A binder for this site on FlgN, a flagellar protein from Oscillospiraceae, has to cover a hydrophobic patch between helices while accommodating the arginines and glutamates around it. A neighbouring loop also offers backbone groups for hydrogen bonding, so greasy and polar side chains must be placed close together. The binder here was a nanobody. Nothing was measured in the lab, and every structure and binding effect below is a computational prediction.

Target sequence: MEQLFRSYLELLRSIVSNLERLTKLVHRKIEVAQTDDLEALHEILNEEQALALAFRGQEQKRLNLLQELGLSEVPLGQLAAYFPAEMKDAVRQTAAELTEQYRAYRNGAQVARGILEHNLREVDRVLAALNADSTGSSAPVPQAPSAKTDFRV

Starting nanobody: QVQLVESGGGLVQAGGSLRLSCAASGLTFSTYAMGWFRQAPGKEREFVAAISSDGSTKYADSVKGRFTISRDNSKNTQYLQMNSLKPEDTAVYYCAAADDAFALEMELPDYWGQGTQVTVSS

In silico complex, binder last:
């Protein structure tokens, strides 16, 4: 039982460390997303995917430990009350650090998503304009233009 | 456009029950974590309950054992069954959604509803 509490605290510290790395990567993603450097963006997205997968694995371990402790329904901010007295301050401090790092990561990720979604809408708008310009580029079998005019649009 | 619309609030006597609903649109509901927060007059908004996409739940200590959160993915709706209501449960209740249940636990949902008033009289 006491070993499970220690394992949980160590896992929280490891999650904080991973979130710090994710937050730095997200800030780089925001910077690169404002450029046309698609190769740099691709590399950042690959690294982010690897870190996000590691974070999901850490989160699953965290939930499994809470289940073993019988604390699955207790939110992170209230967990310290259930820990041994000598660990309460460390758990409370680490949970606060995790919360702050998660907020930083989440806020940055939301900004980055907004930039990328905007860029995708611009690409879609350009593609729609090109398809409207080339009426019939994927159209039915072409016939001779009626009246030989190009004012159909 | 994501929209969260709460319903089921109202006035109820202490010891009574209410069931809140939140209908969601504009998102892939089955992949989102859903939750409830509340804000009493003059107090900060606080976490009440959350349900992840896999059905796992978490509750604030103040409502544990009295409130039950649930979801029906076929109706894109989550519910909060509130039993044994007390005057201190009086608040505006907000539906919230996030693509990660951890985000709700950290009080950082992606989307909020407009809120529904719950008033518990003595």
């Amino acid at each position: 039982m006491e070993q499970l509490f220690r394992s949980y605290l160590e896992l929280l510290r490891s999650i904080v460390s991973n979130l710090e790395r994710l937050t730095k990567l997200v800030h780089r993603k925001i910077e690169v997303a404002q450029t046309d450097d698609l190769e740099a963006l691709h590399e950042i997205l690959n690294e982010e995917q690897a870190l996000a997968l590691a974070f999901r694995g850490q989160e699953q371990k965290r939930l499994n430990l809470l289940q073993e402790l019988g604390l699955s329904e207790v939110p992170l901010g209230q967990l310290a009350a259930y820990f041994p007295a000598e660990m309460k301050d460390a758990v409370r401090q680490t949970a606060a650090e995790l919360t702050e790092q998660y907020r930083a990561y989440r806020n940055g990720a939301q900004v980055a998503r907004g930039i990328l979604e905007h860029n995708l809408r611009e690409v879609d708008r350009v593609l729609a304009a090109l398809n409207a310009d080339s009426t019939g580029s994927s159209a039915p079998v072409p016939q001779a233009p009626s009246a030989k005019t190009d004012f159909r649009v | 456009q994501v929209q969260l619309v709460e319903s089921g609030g109202g006035l109820v006597q202490a010891g009574g029950s209410l069931r809140l609903s939140c209908a969601a649109s504009g998102l892939t509901f089955s992949t989102y974590a859903m939750g409830w927060f509340r804000q009493a007059p003059g107090k900060e908004r606080e976490f009440v309950a959350a349900i992840s996409s896999d059905g796992s739940t978490k509750y604030a200590d103040s409502v544990k054992g009295r409130f039950t959160i649930s979801r029906d993915n076929s109706k894109n709706t989550q519910y909060l069954q509130m039993n044994s209501l007390k005057p201190e449960d009086t608040a505006v209740y907000y539906c919230a959604a996030a693509d990660d249940a951890f985000a709700l636990e950290m009080e950082l949902p992606d989307y909020w509803g407009q809120g529904t008033q719950v008033t518990v009289s003595s």

Numbering runs sequentially along each chain, without an antibody scheme. In the starting model, CDR3 lay against the target's helices, while CDR2 and nearby framework residues met the loop. Each variant was built on, and compared with, the best design so far, called the working design.

The first mutation was D100L, at a CDR3 aspartate that hydrogen-bonded to the target's Tyr102. With it, the modelled complex seemed more loosely bound. No reliable pose emerged, but leucine cannot make that side-chain bond, which may explain the loss.

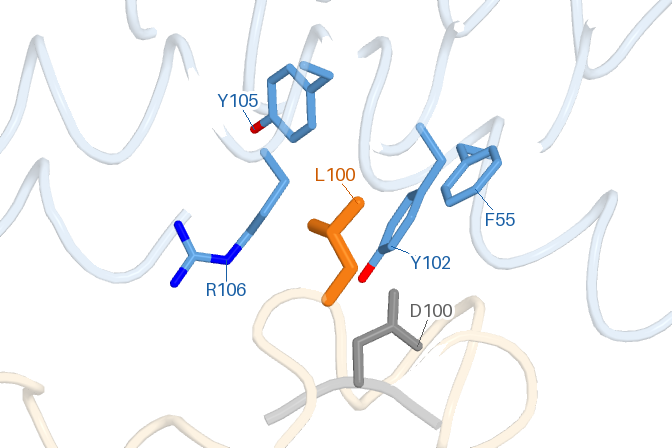
D100L is shown with the old side chain in gray, the new one in orange, and target residues including Phe55 and Tyr102 in blue. Each close-up shows one of several predicted models, with close polar atoms joined by dashes; some don't hold up in repeat predictions, and the text doesn't count them.

M106R replaced a CDR3 methionine that rested against the target's Leu76, Thr99 and Tyr102. Predicted affinity dropped, and the variant's placement was uncertain. A charge would probably be costly to bury on this largely nonpolar surface.

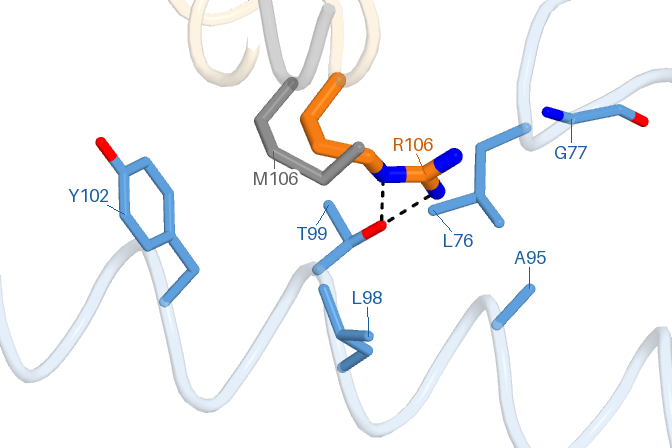
M106R is shown among target residues Leu76, Leu98, Thr99 and Tyr102.

M106N put a small, neutral amide in place of the same methionine. Carrying it, the nanobody was expected to bind worse than the working design, which remained the starting sequence. The new contacts could not be assigned, but both substitutions suggested that this position needed hydrophobic bulk.

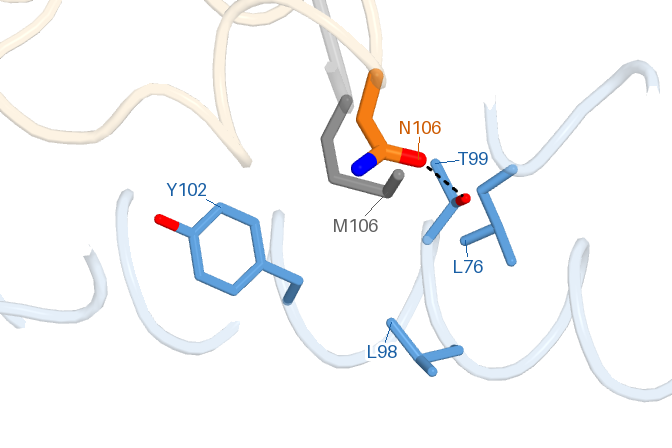
M106N appears beside the target's Leu76, Leu98, Thr99 and Tyr102.

D99E lengthened a CDR3 aspartate that formed a salt bridge with the target's Arg106. The complex was predicted to be more tightly bound, and this became the working design. Glu99 had no consistent partner on the target, while the binder's Leu108 gained a backbone hydrogen bond to target Arg106. The loop may have settled better once the salt bridge was released.

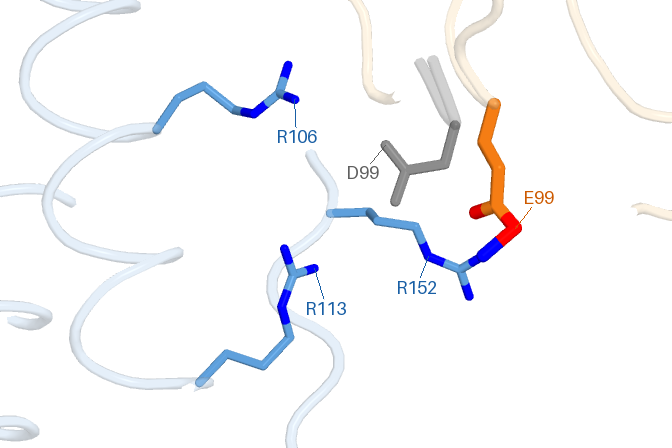
D99E is shown with target residues Arg106, Arg113 and Arg152.

In CDR2, K58D reversed the charge of a lysine that hydrogen-bonded to the backbone of target Ser72 and lay against target Glu73. Computed affinity fell sharply, with no dependable pose. Aspartate cannot donate that bond, and it would likely be repelled by the glutamate.

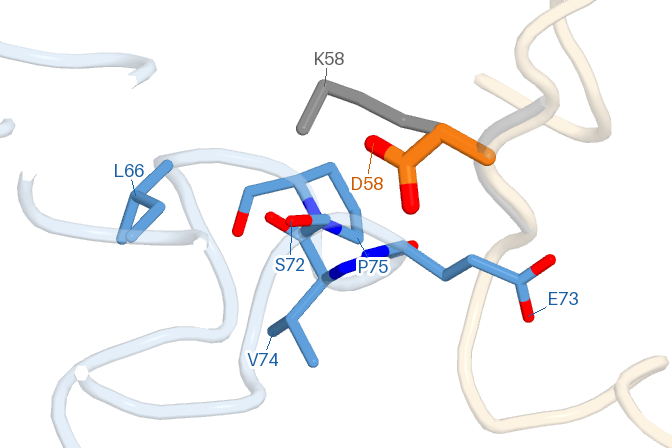
K58D is overlaid on the earlier design's pose, near target Ser72, Glu73 and Val74.

E105T shortened a CDR3 glutamate with mixed surroundings. On the target, it paired with Arg62, touched Pro75 and hydrogen-bonded to the Leu76 backbone, but also sat near the like charge of Glu59. This variant was predicted to bind far worse than the working design, and its position was unresolved. Threonine is short and uncharged, so the lost interactions presumably outweighed any relief from repulsion.

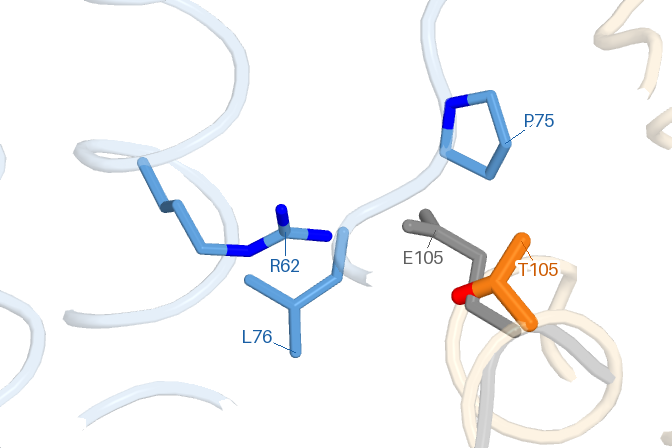
E105T is laid onto the earlier design's pose beside target Arg62, Pro75 and Leu76.

Y32W in CDR1 and E99Q in CDR3 were made together, at positions with no persistent target contact. With both, the modelled complex looked less tightly held. Neither new residue found a steady partner, so the contacts did not explain the decline.

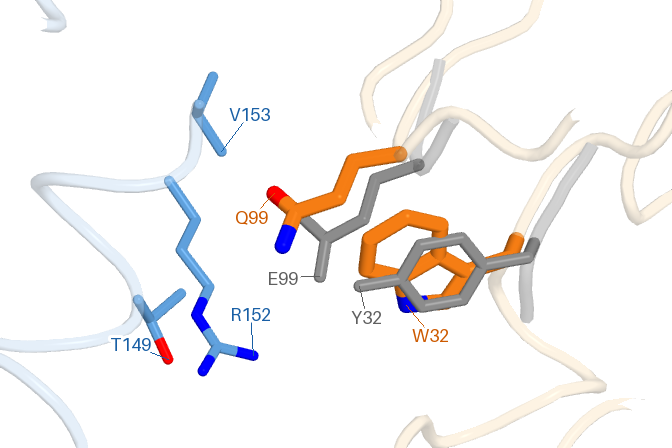
E99Q and Y32W are shown with the target's Thr149, Arg152 and Val153.

Another variant combined Y59D with F102Y. The binder's Tyr59, in CDR2, shared a backbone-to-backbone hydrogen bond with target Glu73, and its Phe102, in CDR3, nestled among target Phe55, Glu59, Arg62, Leu98 and Tyr102. Predicted affinity was reduced, and no trustworthy pose was found. An acid near the target's Glu73 or a hydroxyl in the aromatic pocket could each have been responsible.

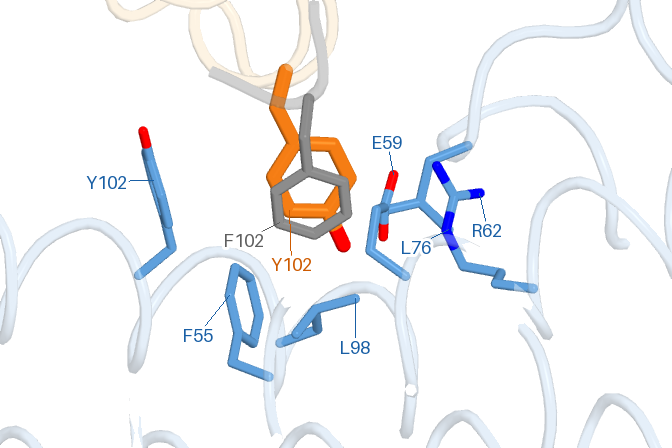
F102Y is shown among target residues Phe55, Glu59, Arg62, Leu76, Leu98 and Tyr102.

Y32F and D110E came next. The binder's Tyr32 had no regular target contact, whereas its CDR3 Asp110 was salt-bridged to target Arg106. Carrying the pair, the nanobody was predicted to bind far better, and both mutations joined D99E in the working design. Phe32 still lacked a partner, Glu110 only grazed the arginine, and the binder's framework Lys64 now leaned on target Glu73. A subtle repositioning was possible, but these contacts hardly explained so large a gain, and neither mutation could be credited alone.

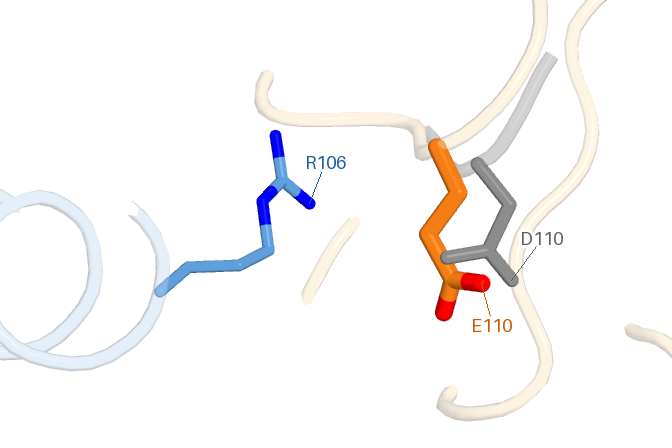
D110E is shown next to the target's Arg106.

F102R and L108G changed two hydrophobic CDR3 residues. Phe102 sat against the target's Phe55, Glu59, Arg62, Leu76 and Leu98, while Leu108 touched the target's Tyr102 and Arg103 and made its backbone bond to Arg106. The computed complex seemed far more loosely bound and had no well-defined arrangement. Likely causes included a positive charge beside target Arg62 and the loss of leucine's packing, though their shares were unknown.

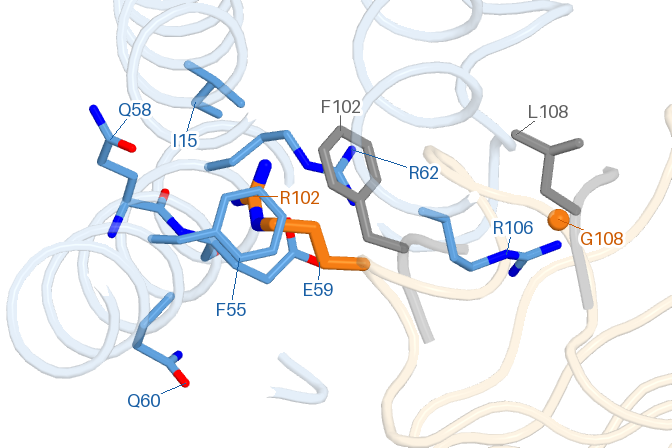
F102R and L108G are superimposed on the earlier design's pose, with target Phe55, Glu59, Arg62 and Arg106.

A103F enlarged a CDR3 alanine that touched the target's Tyr102. Predicted affinity was severely compromised. The phenylalanine touched the same tyrosine and gained no other partner, while the binder's Lys64 lost contact with target Glu73. The larger ring may have nudged the nanobody out of its seat.

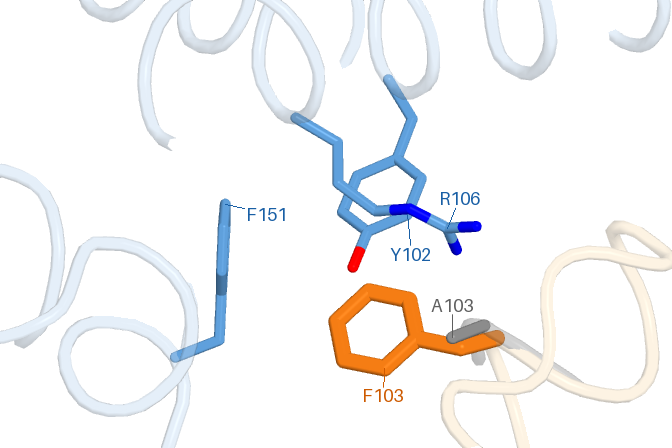
A103F appears with target residues Tyr102, Arg106 and Phe151.

E105W returned to the glutamate that engaged the target's Arg62, Pro75 and Leu76 backbone. With tryptophan there, the nanobody was expected to bind far worse than the working design, and it could not be placed reliably. A small and a large neutral replacement had now both cost heavily, pointing to a need for the carboxylate.

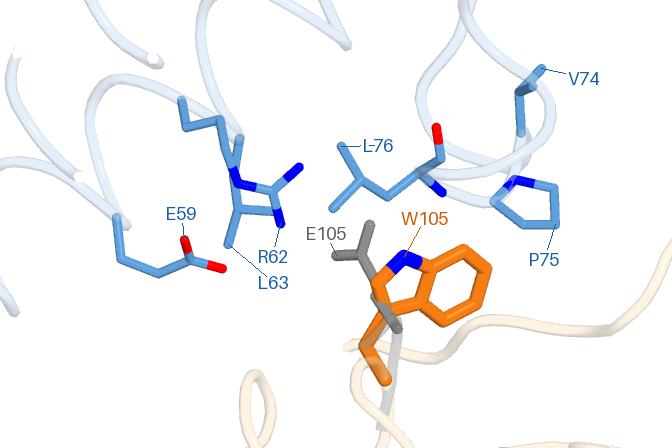
E105W is shown near the target's Glu59, Arg62, Pro75 and Leu76.

Y59R was paired with D100F. The binder's Tyr59 lay against target Glu73 and bonded to its backbone, while Asp100 by then only brushed target Phe55 and Tyr102. Computed affinity declined, although the new contacts looked attractive. Arg59 formed a salt bridge with target Glu73, and Phe100 met target Phe55, Arg56 and Glu59. The binder's Asp54 also bonded to target Gln60, and its Lys58 packed against target Val74 and Pro75. However, framework Asp61 lost its hydrogen bonds to target Gln78 and Tyr82, and framework Lys64 left Glu73. Those losses may have outweighed the gains.

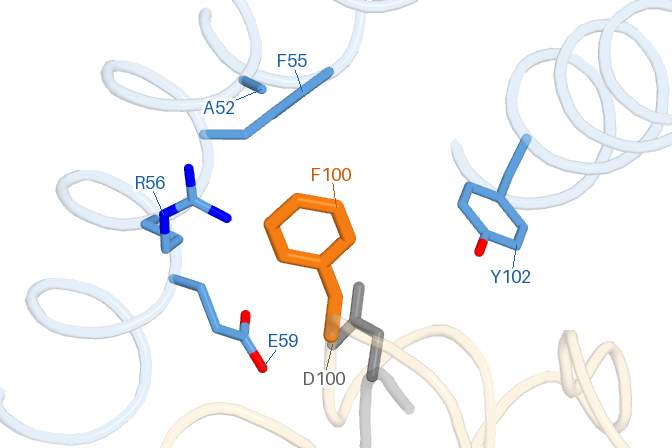
D100F is shown with target residues Phe55, Arg56, Glu59 and Tyr102.

T57D and K58E placed adjacent acids in CDR2. Thr57 had hydrogen-bonded to target Glu73, and Lys58 had touched that residue and bonded to the backbone of target Ser72 and Val74, albeit near the target's positive Arg62. The complex was predicted to be much more loosely bound, with no credible pose. As with K58D, losing the lysine and adding negative charge beside this loop was a plausible cause.

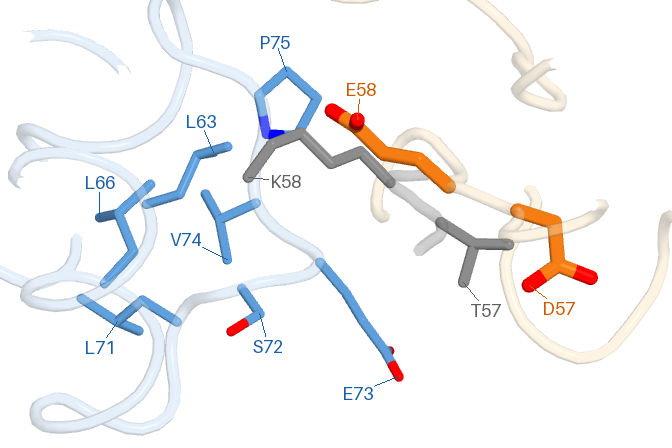
K58E and T57D appear beside the target's Ser72, Glu73, Val74 and Pro75.

F102Y was then tried alone, on the ring that contacted target Phe55, Glu59, Arg62, Leu76 and Leu98. This nanobody was predicted to bind worse than the working design. The tyrosine kept those neighbours except Leu76, suggesting that the pocket accommodated the added hydroxyl poorly.

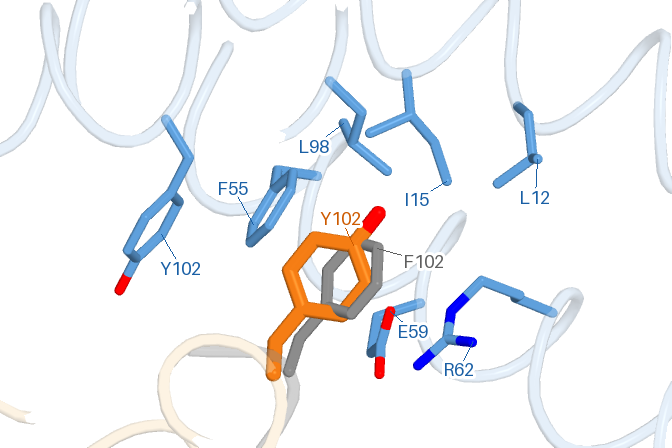
F102Y is shown with the target's Phe55, Glu59, Arg62 and Leu98.

M106L replaced the methionine that now rested on target Leu98, Thr99 and Tyr102. Predicted affinity improved, and the mutation was kept. Leucine touched the same residues, so any advantage probably lay in fit or lower flexibility. Unlike arginine and asparagine, it preserved the position's nonpolar character.

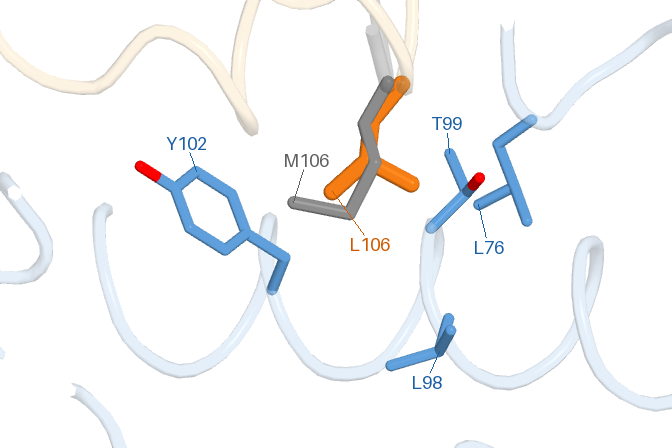
M106L is shown among target residues Leu76, Leu98, Thr99 and Tyr102.

The best design overall carried Y32F, D99E, M106L and D110E. It was predicted to bind far better than the starting nanobody, and its interface was modelled with confidence.

Final nanobody: QVQLVESGGGLVQAGGSLRLSCAASGLTFSTFAMGWFRQAPGKEREFVAAISSDGSTKYADSVKGRFTISRDNSKNTQYLQMNSLKPEDTAVYYCAAAEDAFALELELPEYWGQGTQVTVSS

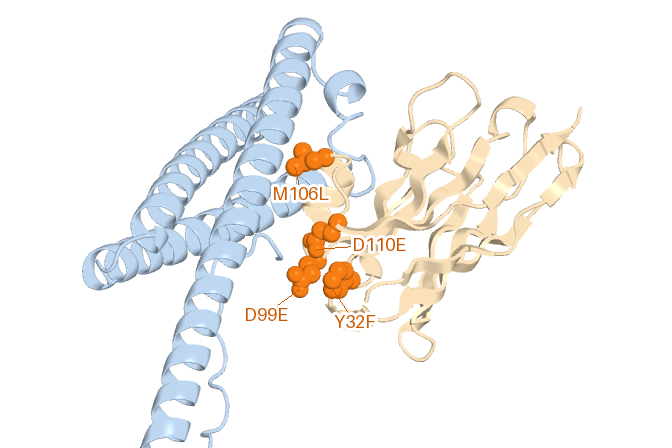
The whole final complex is shown with the target in pale blue, the binder in pale orange and the mutated side chains as orange spheres.

Taken together, the predictions favored a CDR3 that covered the target's helices with well-sized nonpolar side chains: phenylalanine at binder position 102, a small alanine at 103 and leucine at 106. The binder's Leu108 extended this surface, though it was never changed alone. They also favored binder Glu105 against target Arg62 and the Leu76 backbone, and binder Lys58 along the target's Ser72 to Val74 backbone, with support from the binder's Thr57, Tyr59, Asp61 and Lys64. At the binder's edge, the preferred residues were Asp100, Glu99 and, as a pair, Phe32 with Glu110.

The changes to avoid, according to these models, were acids in CDR2 facing target Glu73, polar or charged groups at binder positions 102 and 106, bulk at 103, and removal of the carboxylate at 105.